# Redesigning a minibinder for a DUF3870 protein

The target is a DUF3870 domain-containing protein from Clostridiaceae. Its binding site spans several strands and the neighboring loops and helices, and presents aromatic, aliphatic and charged side chains. The binder is a helical protein of 93 residues. All structures and binding effects described here are computed, and none comes from a measurement.

Target sequence: MGVIELYKNQVFLTGYAKLPEGITARELYGVVALAMTVDKCTGEILDVEPTLSTYLGRTFVKELLVGEKISDLNQLEMKVKKHYFGSAKKAILTTIKMCHKNFSKINGKLV

Starting binder: NEESEESALGASRRIRMLVQMLAALAAMLESFEEGGDDDGDDDDEEFDPEIAIAVAEAILRQMKSQGIKLSPRRYEIAQRAVRVVEEARRRSQ

Structure prediction before any mutation:
Amino acid sequence: MGVIELYKNQVFLTGYAKLPEGITARELYGVVALAMTVDKCTGEILDVEPTLSTYLGRTFVKELLVGEKISDLNQLEMKVKKHYFGSAKKAILTTIKMCHKNFSKINGKLV
Amino acid sequence: NEESEESALGASRRIRMLVQMLAALAAMLESFEEGGDDDGDDDDEEFDPEIAIAVAEAILRQMKSQGIKLSPRRYEIAQRAVRVVEEARRRSQ
């Protein structure tokens, strides 16, 4: 069995977005992605990795989201809007929304 | 390396997640291609293959510019992702 067997109730979710033109860090190549691992049963966010350029930015976003529920989109958006003032804020919100929708598709597919 | 302020465990975790993101993006691009026969309707509006391609290319360029070394297995995963991304780019043009 593979690495997935270490956390058998976990799923890996991704989201991506374009950065706004004109305020974008060129090192990000105009795009941002965000990955997370989530407990499939509870929806708890266990780990987060955004493709932000700095260690501080990546760690801050991770700490905002870990422990929250991916199903509670309003809470996630509220935390980002209240605490994250980096130039990638809107792109991060979009990536989180995509992870939320992808999680919902997993739960909606019972076949 | 002065560019890396991360611990060894943190760097290894990040590399694993970057490779996993590449694999996921490639799978999404392949699934989009296969799902083209199905009128599922919902993924086309939310899934933009041009942005997915750009993200995958950005991740690949970042890994290359940072001198990230991949095990043979991870290298094969990344090379497969390169081929999928290149094929998807060709079809979107």

Initially, the binder's first helix runs from target Tyr55 and Arg58, past Asp47 and Glu49, to Phe12, Ala35 and Tyr16. An acidic loop leads to the second helix, which meets target Tyr16, Lys18, Tyr29 and Val31. Each design makes replacements in the incumbent, the best binder so far.

## E6D/R14M/E46M

Binder Glu6 rests on target Tyr55 and forms a salt bridge with Arg58. Binder Arg14 pairs with target Glu49, and binder Glu46 with target Lys101. The predicted consequence of E6D/R14M/E46M is greatly weakened binding, and the starting design stays.

No reliable complex emerges. Methionine cannot form salt bridges and aspartate has less reach than glutamate, so lost charge pairing is a plausible cause.

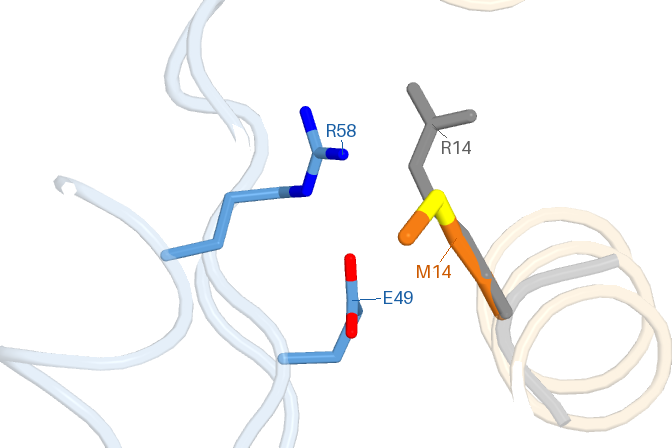
R14M laid onto the starting pose near target Glu49 and Arg58, with the old side chain gray, the new one orange and target residues blue. Here and below, any dashes link polar atoms that lie close in one sampled model; a bond that most other predictions lack is treated as absent in the text.

## R14Y/M17K/M28W

Besides Arg14, this design replaces binder Met17, which lies against target Phe12, Ala35 and Glu49, and binder Met28, which touches target Tyr16. The variant should bind far less tightly than the incumbent and is dropped.

Its placement is uncertain. Tyrosine removes the charge facing target Glu49, lysine brings charge to a partly nonpolar patch, and tryptophan adds bulk. Any of these could be responsible.

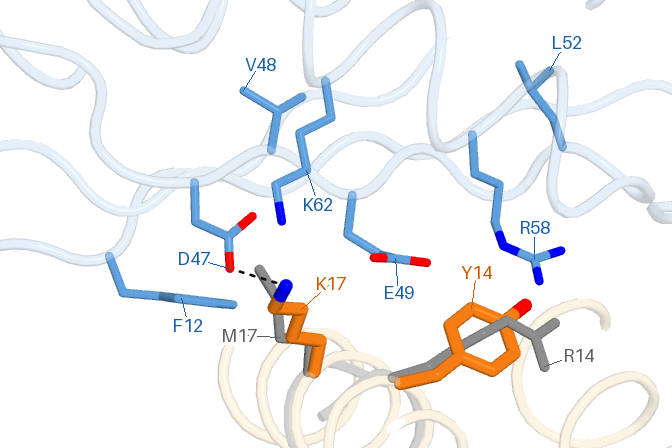
M17K and R14Y with target Phe12, Asp47, Glu49 and Arg58.

## R14K/D43E/A58H

Binder Arg14 keeps its charge as lysine. Binder Asp43 has no steady partner, while binder Ala58 touches target Tyr29. As a variant of the incumbent, R14K/D43E/A58H is predicted to be a much weaker binder and is set aside.

Again the model finds no dependable pose. Arginine's broad guanidinium group may matter beyond its charge, although the histidine could also be at fault.

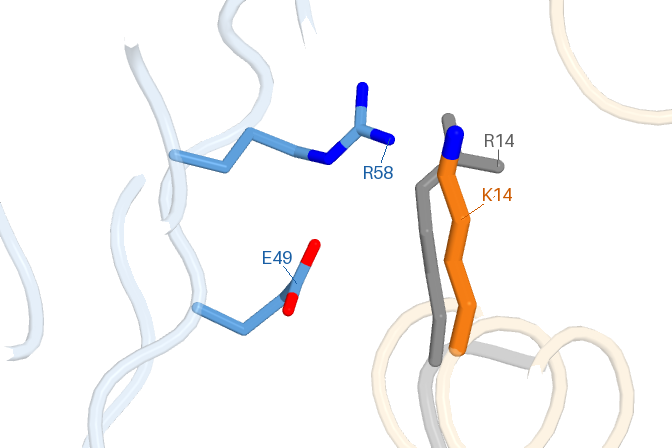
R14K laid onto the starting pose beside target Glu49 and Arg58.

## A24Q/V55F/A58I/R61Y

Binder Val55 sits on target Tyr16 and Val31, and binder Ala58 and Arg61 flank target Tyr29. Binder Ala24 makes no lasting contact. Assessed against the target, this variant shows a large predicted loss in affinity, leaving the incumbent in place.

The complex cannot be modeled with confidence. Three of the replacements enlarge small side chains, which may hold the helices away from the target.

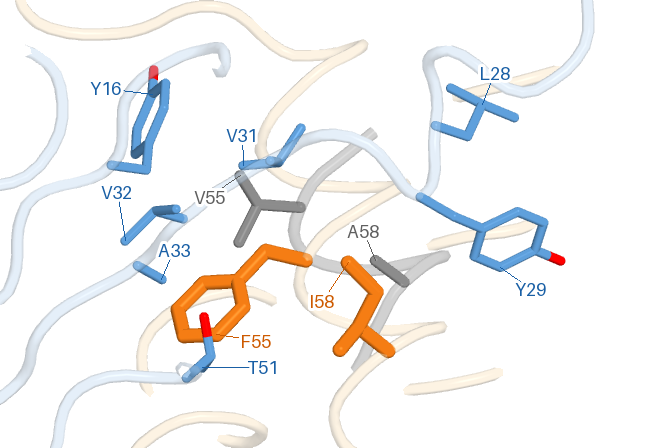
V55F and A58I with target Tyr16, Tyr29, Val31 and Ala33.

## R13K/A58E

Binder Arg13 forms salt bridges with target Asp47 and Glu49, despite the nearby positive Lys62. Binder Ala58 touches target Tyr29. The modeled complex suggests that R13K/A58E loosens binding, so neither replacement is kept.

Binder Lys13 retains target Asp47 but loses Glu49, and binder Glu58 leans on target Val31. Arginine can span neighboring carboxylates more readily than lysine, which may explain the difference.

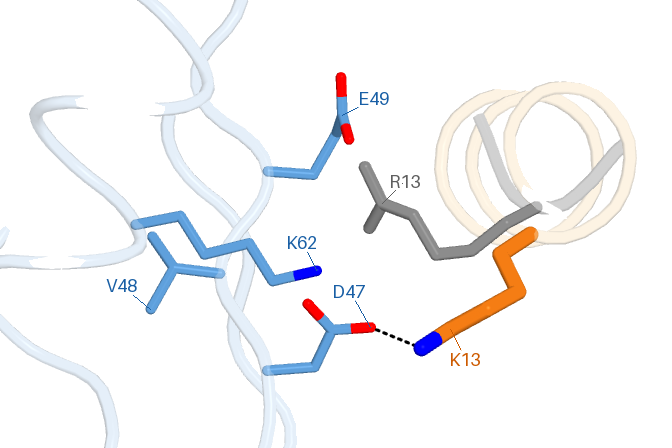
R13K with target Asp47, Val48, Glu49 and Lys62.

## Q20G/A54D

Binder Gln20 lies against target Phe12, and binder Ala54 grazes target Val31. The predicted consequence of Q20G/A54D is strengthened binding, and it becomes the incumbent.

Both new residues make only marginal contact. Elsewhere, binder Met17 gains target Val48 and binder Met21 gains target Ala33. Removing the glutamine side chain may let the first helix settle more snugly, though the two replacements are not tested separately.

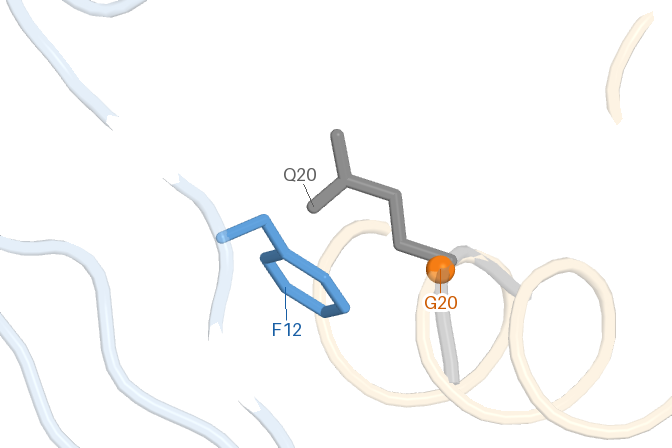
Q20G beside target Phe12.

## L18H/A58Q

Binder Leu18 brushes target Thr51, and binder Ala58 rests on target Tyr29. The L18H/A58Q variant should bind much less tightly than the incumbent and is discarded.

Binder Gln58 keeps target Tyr29, while binder His18 just reaches target Glu49. Binder Met21, Glu45 and Ile59 lose their respective target partners Ala33, Lys105 and Thr51. Such scattered losses suggest a shift in how the helices sit.

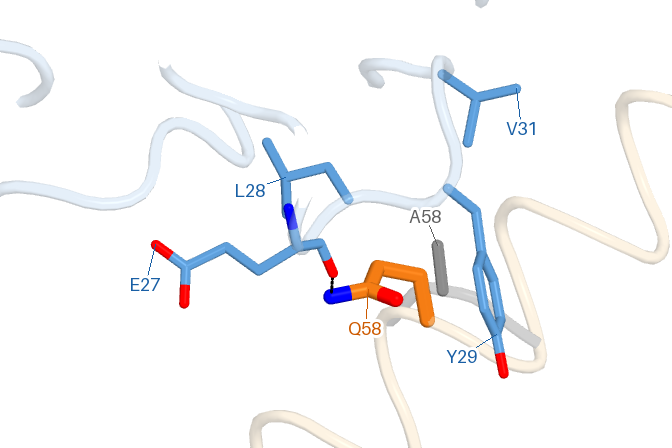
A58Q with target Glu27, Leu28, Tyr29 and Val31.

## G10E/V55A/A58Q/E86Q

Binder Gly10 and Glu86 have no steady contacts. Binder Val55 lies on target Tyr16 and Val31, and binder Ala58 on target Tyr29. This variant is predicted to be a stronger binder than the incumbent, and all four replacements carry forward.

Binder Glu10 reaches target Tyr55, despite approaching the like-charged Glu49. Binder Ala55 makes only light contact, and Gln86 none. Binder Gln58 and Asp54 now rest on target Val31, binder Ile51 on target Ala17, and binder Gln62 on target Thr51, although binder Glu45 loses its salt bridge. A smaller residue at 55 may let the second helix seat better. Evidently A58Q is tolerable here, which casts suspicion on L18H in the previous design.

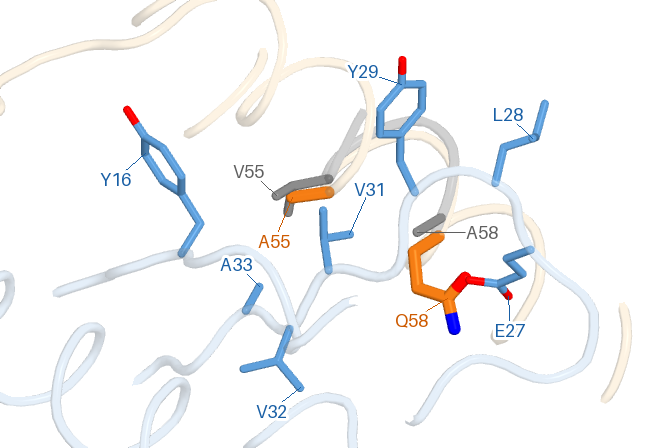
V55A and A58Q with target Tyr16, Tyr29, Val31 and Ala33.

## R16F/E46D/D48L

Binder Arg16 has no regular partner. In the loop, binder Glu46 skims target Tyr16, with which binder Asp48 makes a backbone hydrogen bond. Assessed against the target, R16F/E46D/D48L shows essentially no change in predicted affinity, and the incumbent remains.

Binder Phe16 meets target Phe12, and binder Asp46 pairs with target Lys101. However, binder Leu48 lacks the hydrogen bond, and binder Gln62 leaves target Thr51. These losses may cancel the gains, which include some added packing elsewhere.

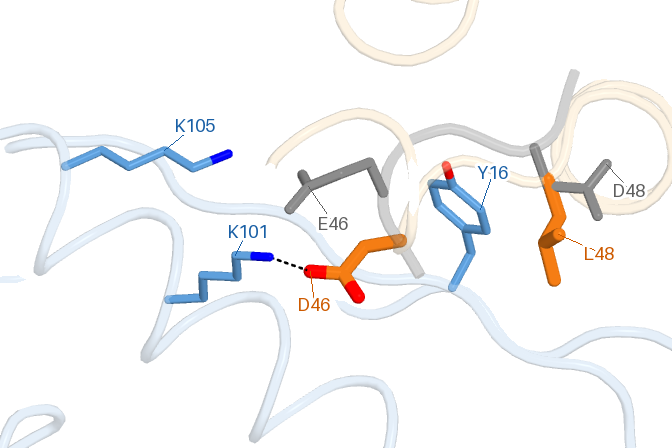
E46D and D48L with target Tyr16, Lys101 and Lys105.

## F47E/D54A/I59V

Binder Phe47 lies on target Tyr16 and binder Asp54 on target Val31, while binder Ile59 lightly touches target Ala33 and Thr51. The modeled complex suggests that F47E/D54A/I59V tightens binding, making it the new incumbent.

Binder Glu47 only brushes target Tyr16 and Lys101, and positions 54 and 59 keep their partners. Binder Ala52 and Ala55 now pack against target Tyr16, and binder Ala24 against target Thr14. Removing the phenyl ring may open Tyr16 to the helix. The restored alanine at 54 also suits a nonpolar neighbor, hinting that Asp54 did not drive the earlier gain.

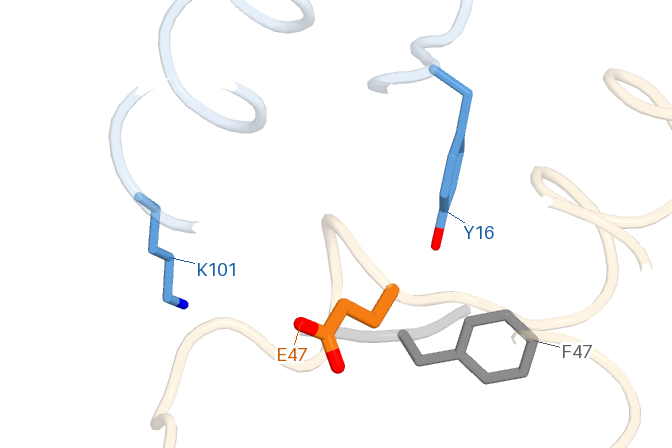
F47E with target Tyr16 and Lys101.

## R13E/D41S/E46V/A54D

Binder Arg13 bridges target Asp47 and Glu49, and binder Glu46 has a backbone hydrogen bond with target Tyr16. Binder Ala54 touches target Val31, while binder Asp41 is unengaged. The predicted consequence of these replacements is sharply weakened binding, and none is retained.

Binder Glu13 faces target Asp47 with a like charge, binder Val46 loses its contact, and binder Ala24 leaves target Thr14. Exchanging salt bridges for repulsion is the likeliest cause, particularly as Asp54 was tolerated before.

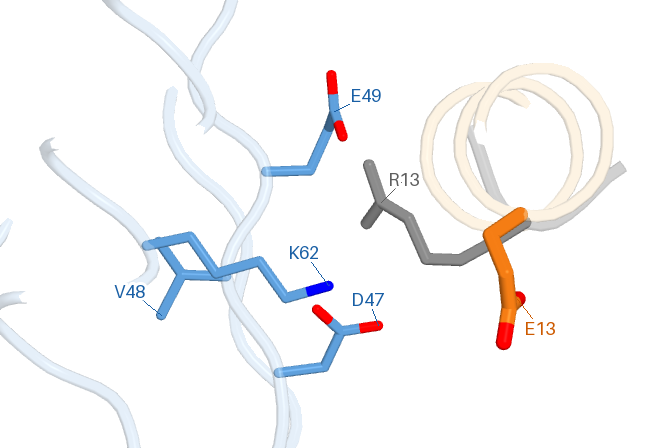
R13E with target Asp47, Val48, Glu49 and Lys62.

## L18H/Q62N

Binder Leu18 now has no steady target contact. Binder Gln62 packs against target Thr51 and hydrogen bonds to its backbone. The L18H/Q62N variant should bind less tightly, so the incumbent stands.

Binder His18 touches target Glu49, but binder Asn62 hardly reaches target Thr51. Asparagine, one methylene shorter, seems unable to keep the hydrogen bond. The histidine may add to the cost.

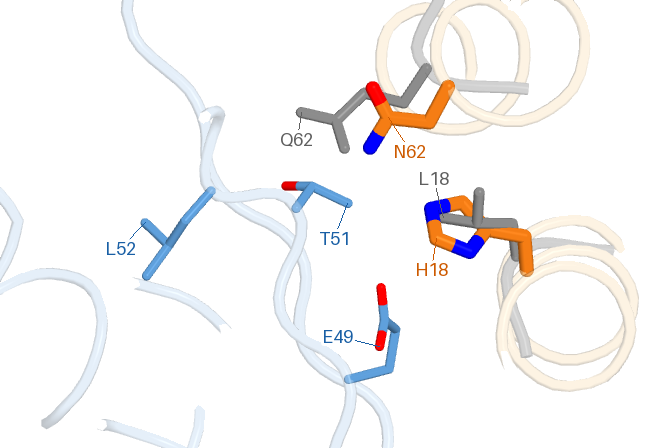
Q62N and L18H with target Glu49, Thr51 and Leu52.

## R13L/M17F/D39N/A54F

Binder Met17 nestles among target Phe12, Ala35, Met36, Asp47, Val48 and Glu49, beside the salt bridges of binder Arg13. Binder Asp39 pairs with target Lys105, and binder Ala54 touches target Val31. This variant is predicted to be a far weaker binder than the incumbent and is rejected.

No trustworthy pose results. Two charges disappear, and rigid rings replace a flexible methionine and a small alanine. Lost pairing and crowding are both plausible.

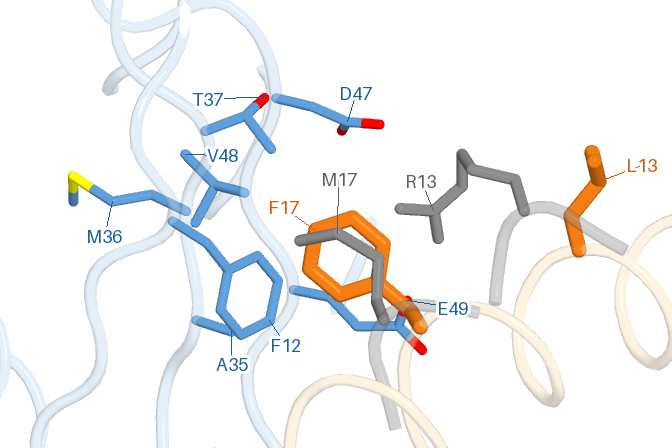
M17F and R13L with target Phe12, Ala35, Asp47 and Glu49.

## E5P/L18H/A24D

Binder Glu5 and Leu18 make no persistent target contact, while binder Ala24 sits on target Thr14. Assessed against the target, E5P/L18H/A24D shows a predicted loss in affinity and is not adopted.

Binder Asp24 hydrogen bonds to target Thr14 and Tyr16, and binder Gln58 and Gln62 gain bonds to the target backbone. Yet binder Met21, Ile51 and Ala52 each lose some packing. New hydrogen bonds may not repay the cost of burying a carboxylate. Proline may also disturb the helix, and His18, again on target Glu49, recurs in a losing design.

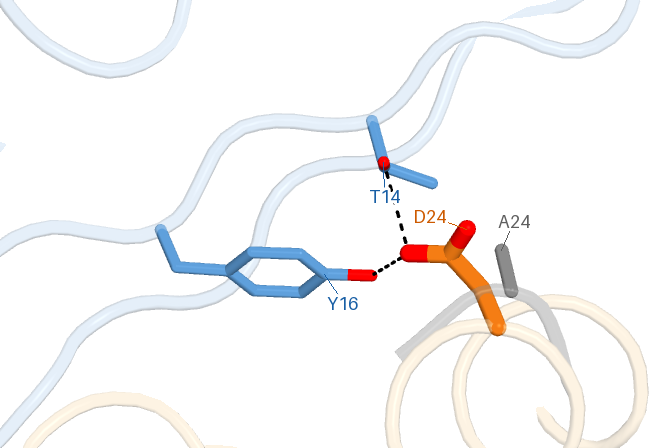
A24D with target Thr14 and Tyr16.

## D48N/V85A

Binder Asp48 grazes target Tyr16, and binder Val85, in the third helix, has no steady target contact. The modeled complex suggests that D48N/V85A greatly loosens binding, so the incumbent is unchanged.

Binder Asn48 gains a backbone hydrogen bond with target Tyr16, while binder Arg61 loses target Tyr29. These changes hardly explain so large an effect. Val85 may help support the binder's fold.

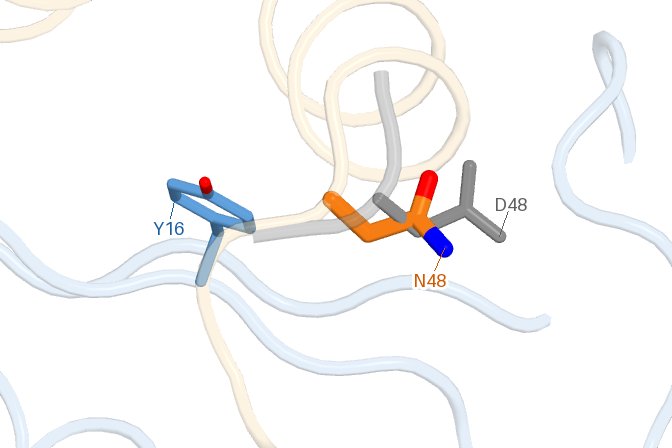
D48N beside target Tyr16.

## A24L/D41Y/I51P

Binder Ala24 touches target Thr14, binder Ile51 lies along target Tyr16, Ala17 and Lys18, and binder Asp41 has no regular partner. The predicted consequence of A24L/D41Y/I51P is roughly preserved binding, and the incumbent is kept.

Binder Leu24 extends to target Phe12 and Leu13, whereas binder Pro51 gives up target Ala17 and binder Tyr41 remains unengaged. Packing gained at one position may offset that lost at the other.

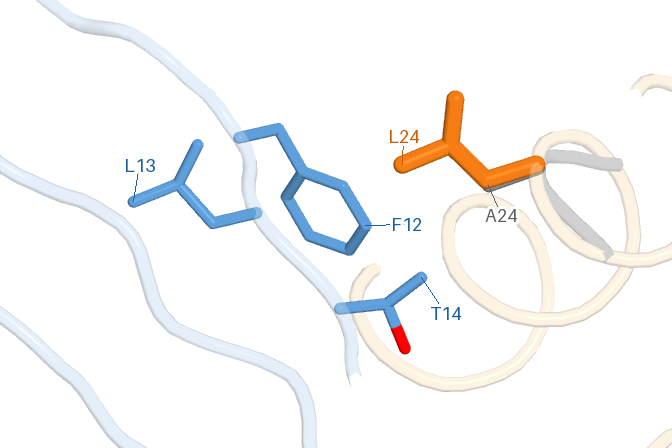
A24L with target Phe12, Leu13 and Thr14.

## What the target asks of a binder

The best design is the one formed by F47E/D54A/I59V. It differs from the start by G10E/Q20G/F47E/V55A/A58Q/I59V/E86Q, has a confidently modeled interface, and is predicted to bind far better.

Final binder: NEESEESALEASRRIRMLVGMLAALAAMLESFEEGGDDDGDDDDEEEDPEIAIAAAEQVLRQMKSQGIKLSPRRYEIAQRAVRVVQEARRRSQ

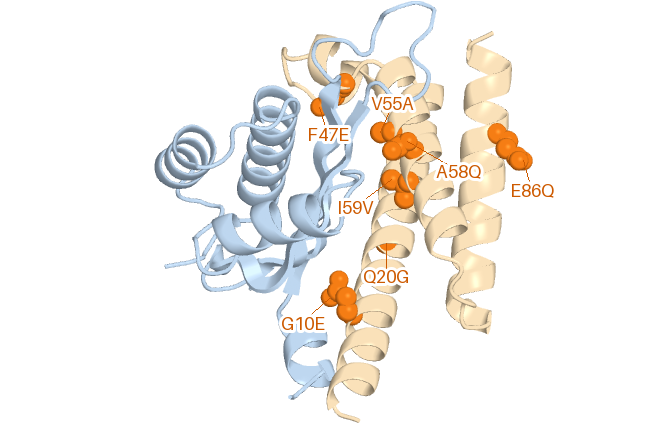
The final complex, with the target pale blue, the binder pale orange and the side chains that differ from the start as orange spheres.

Because replacements came in groups, preferences at single positions are inferences. The predictions favor arginines at binder positions 13 and 14, facing the target's acidic Asp47 and Glu49. They favor flexible, nonpolar methionines at 17 and 21 over the strands around target Ala35. Binder Leu25, Met28 and Ile51 cover target Tyr16, while alanines at 52, 54 and 55 appear to let the second helix approach Tyr16 and Val31. At the margins, binder Gln62 reaches the backbone of target Thr51, binder Arg61 rests on target Tyr29, and binder Asp39 and Asp43 pair with target Lys105 and Lys101.

The predictions disfavor designs that replace either arginine, even with lysine, or that alter Met17, shorten Gln62, or put aromatic rings at 54 or 55. Binder position 24 appears to accept alanine or leucine more readily than a polar residue. Caution also extends to binder Leu18 and Val85, which lack steady target contacts, yet every design that replaces them is predicted to bind less well.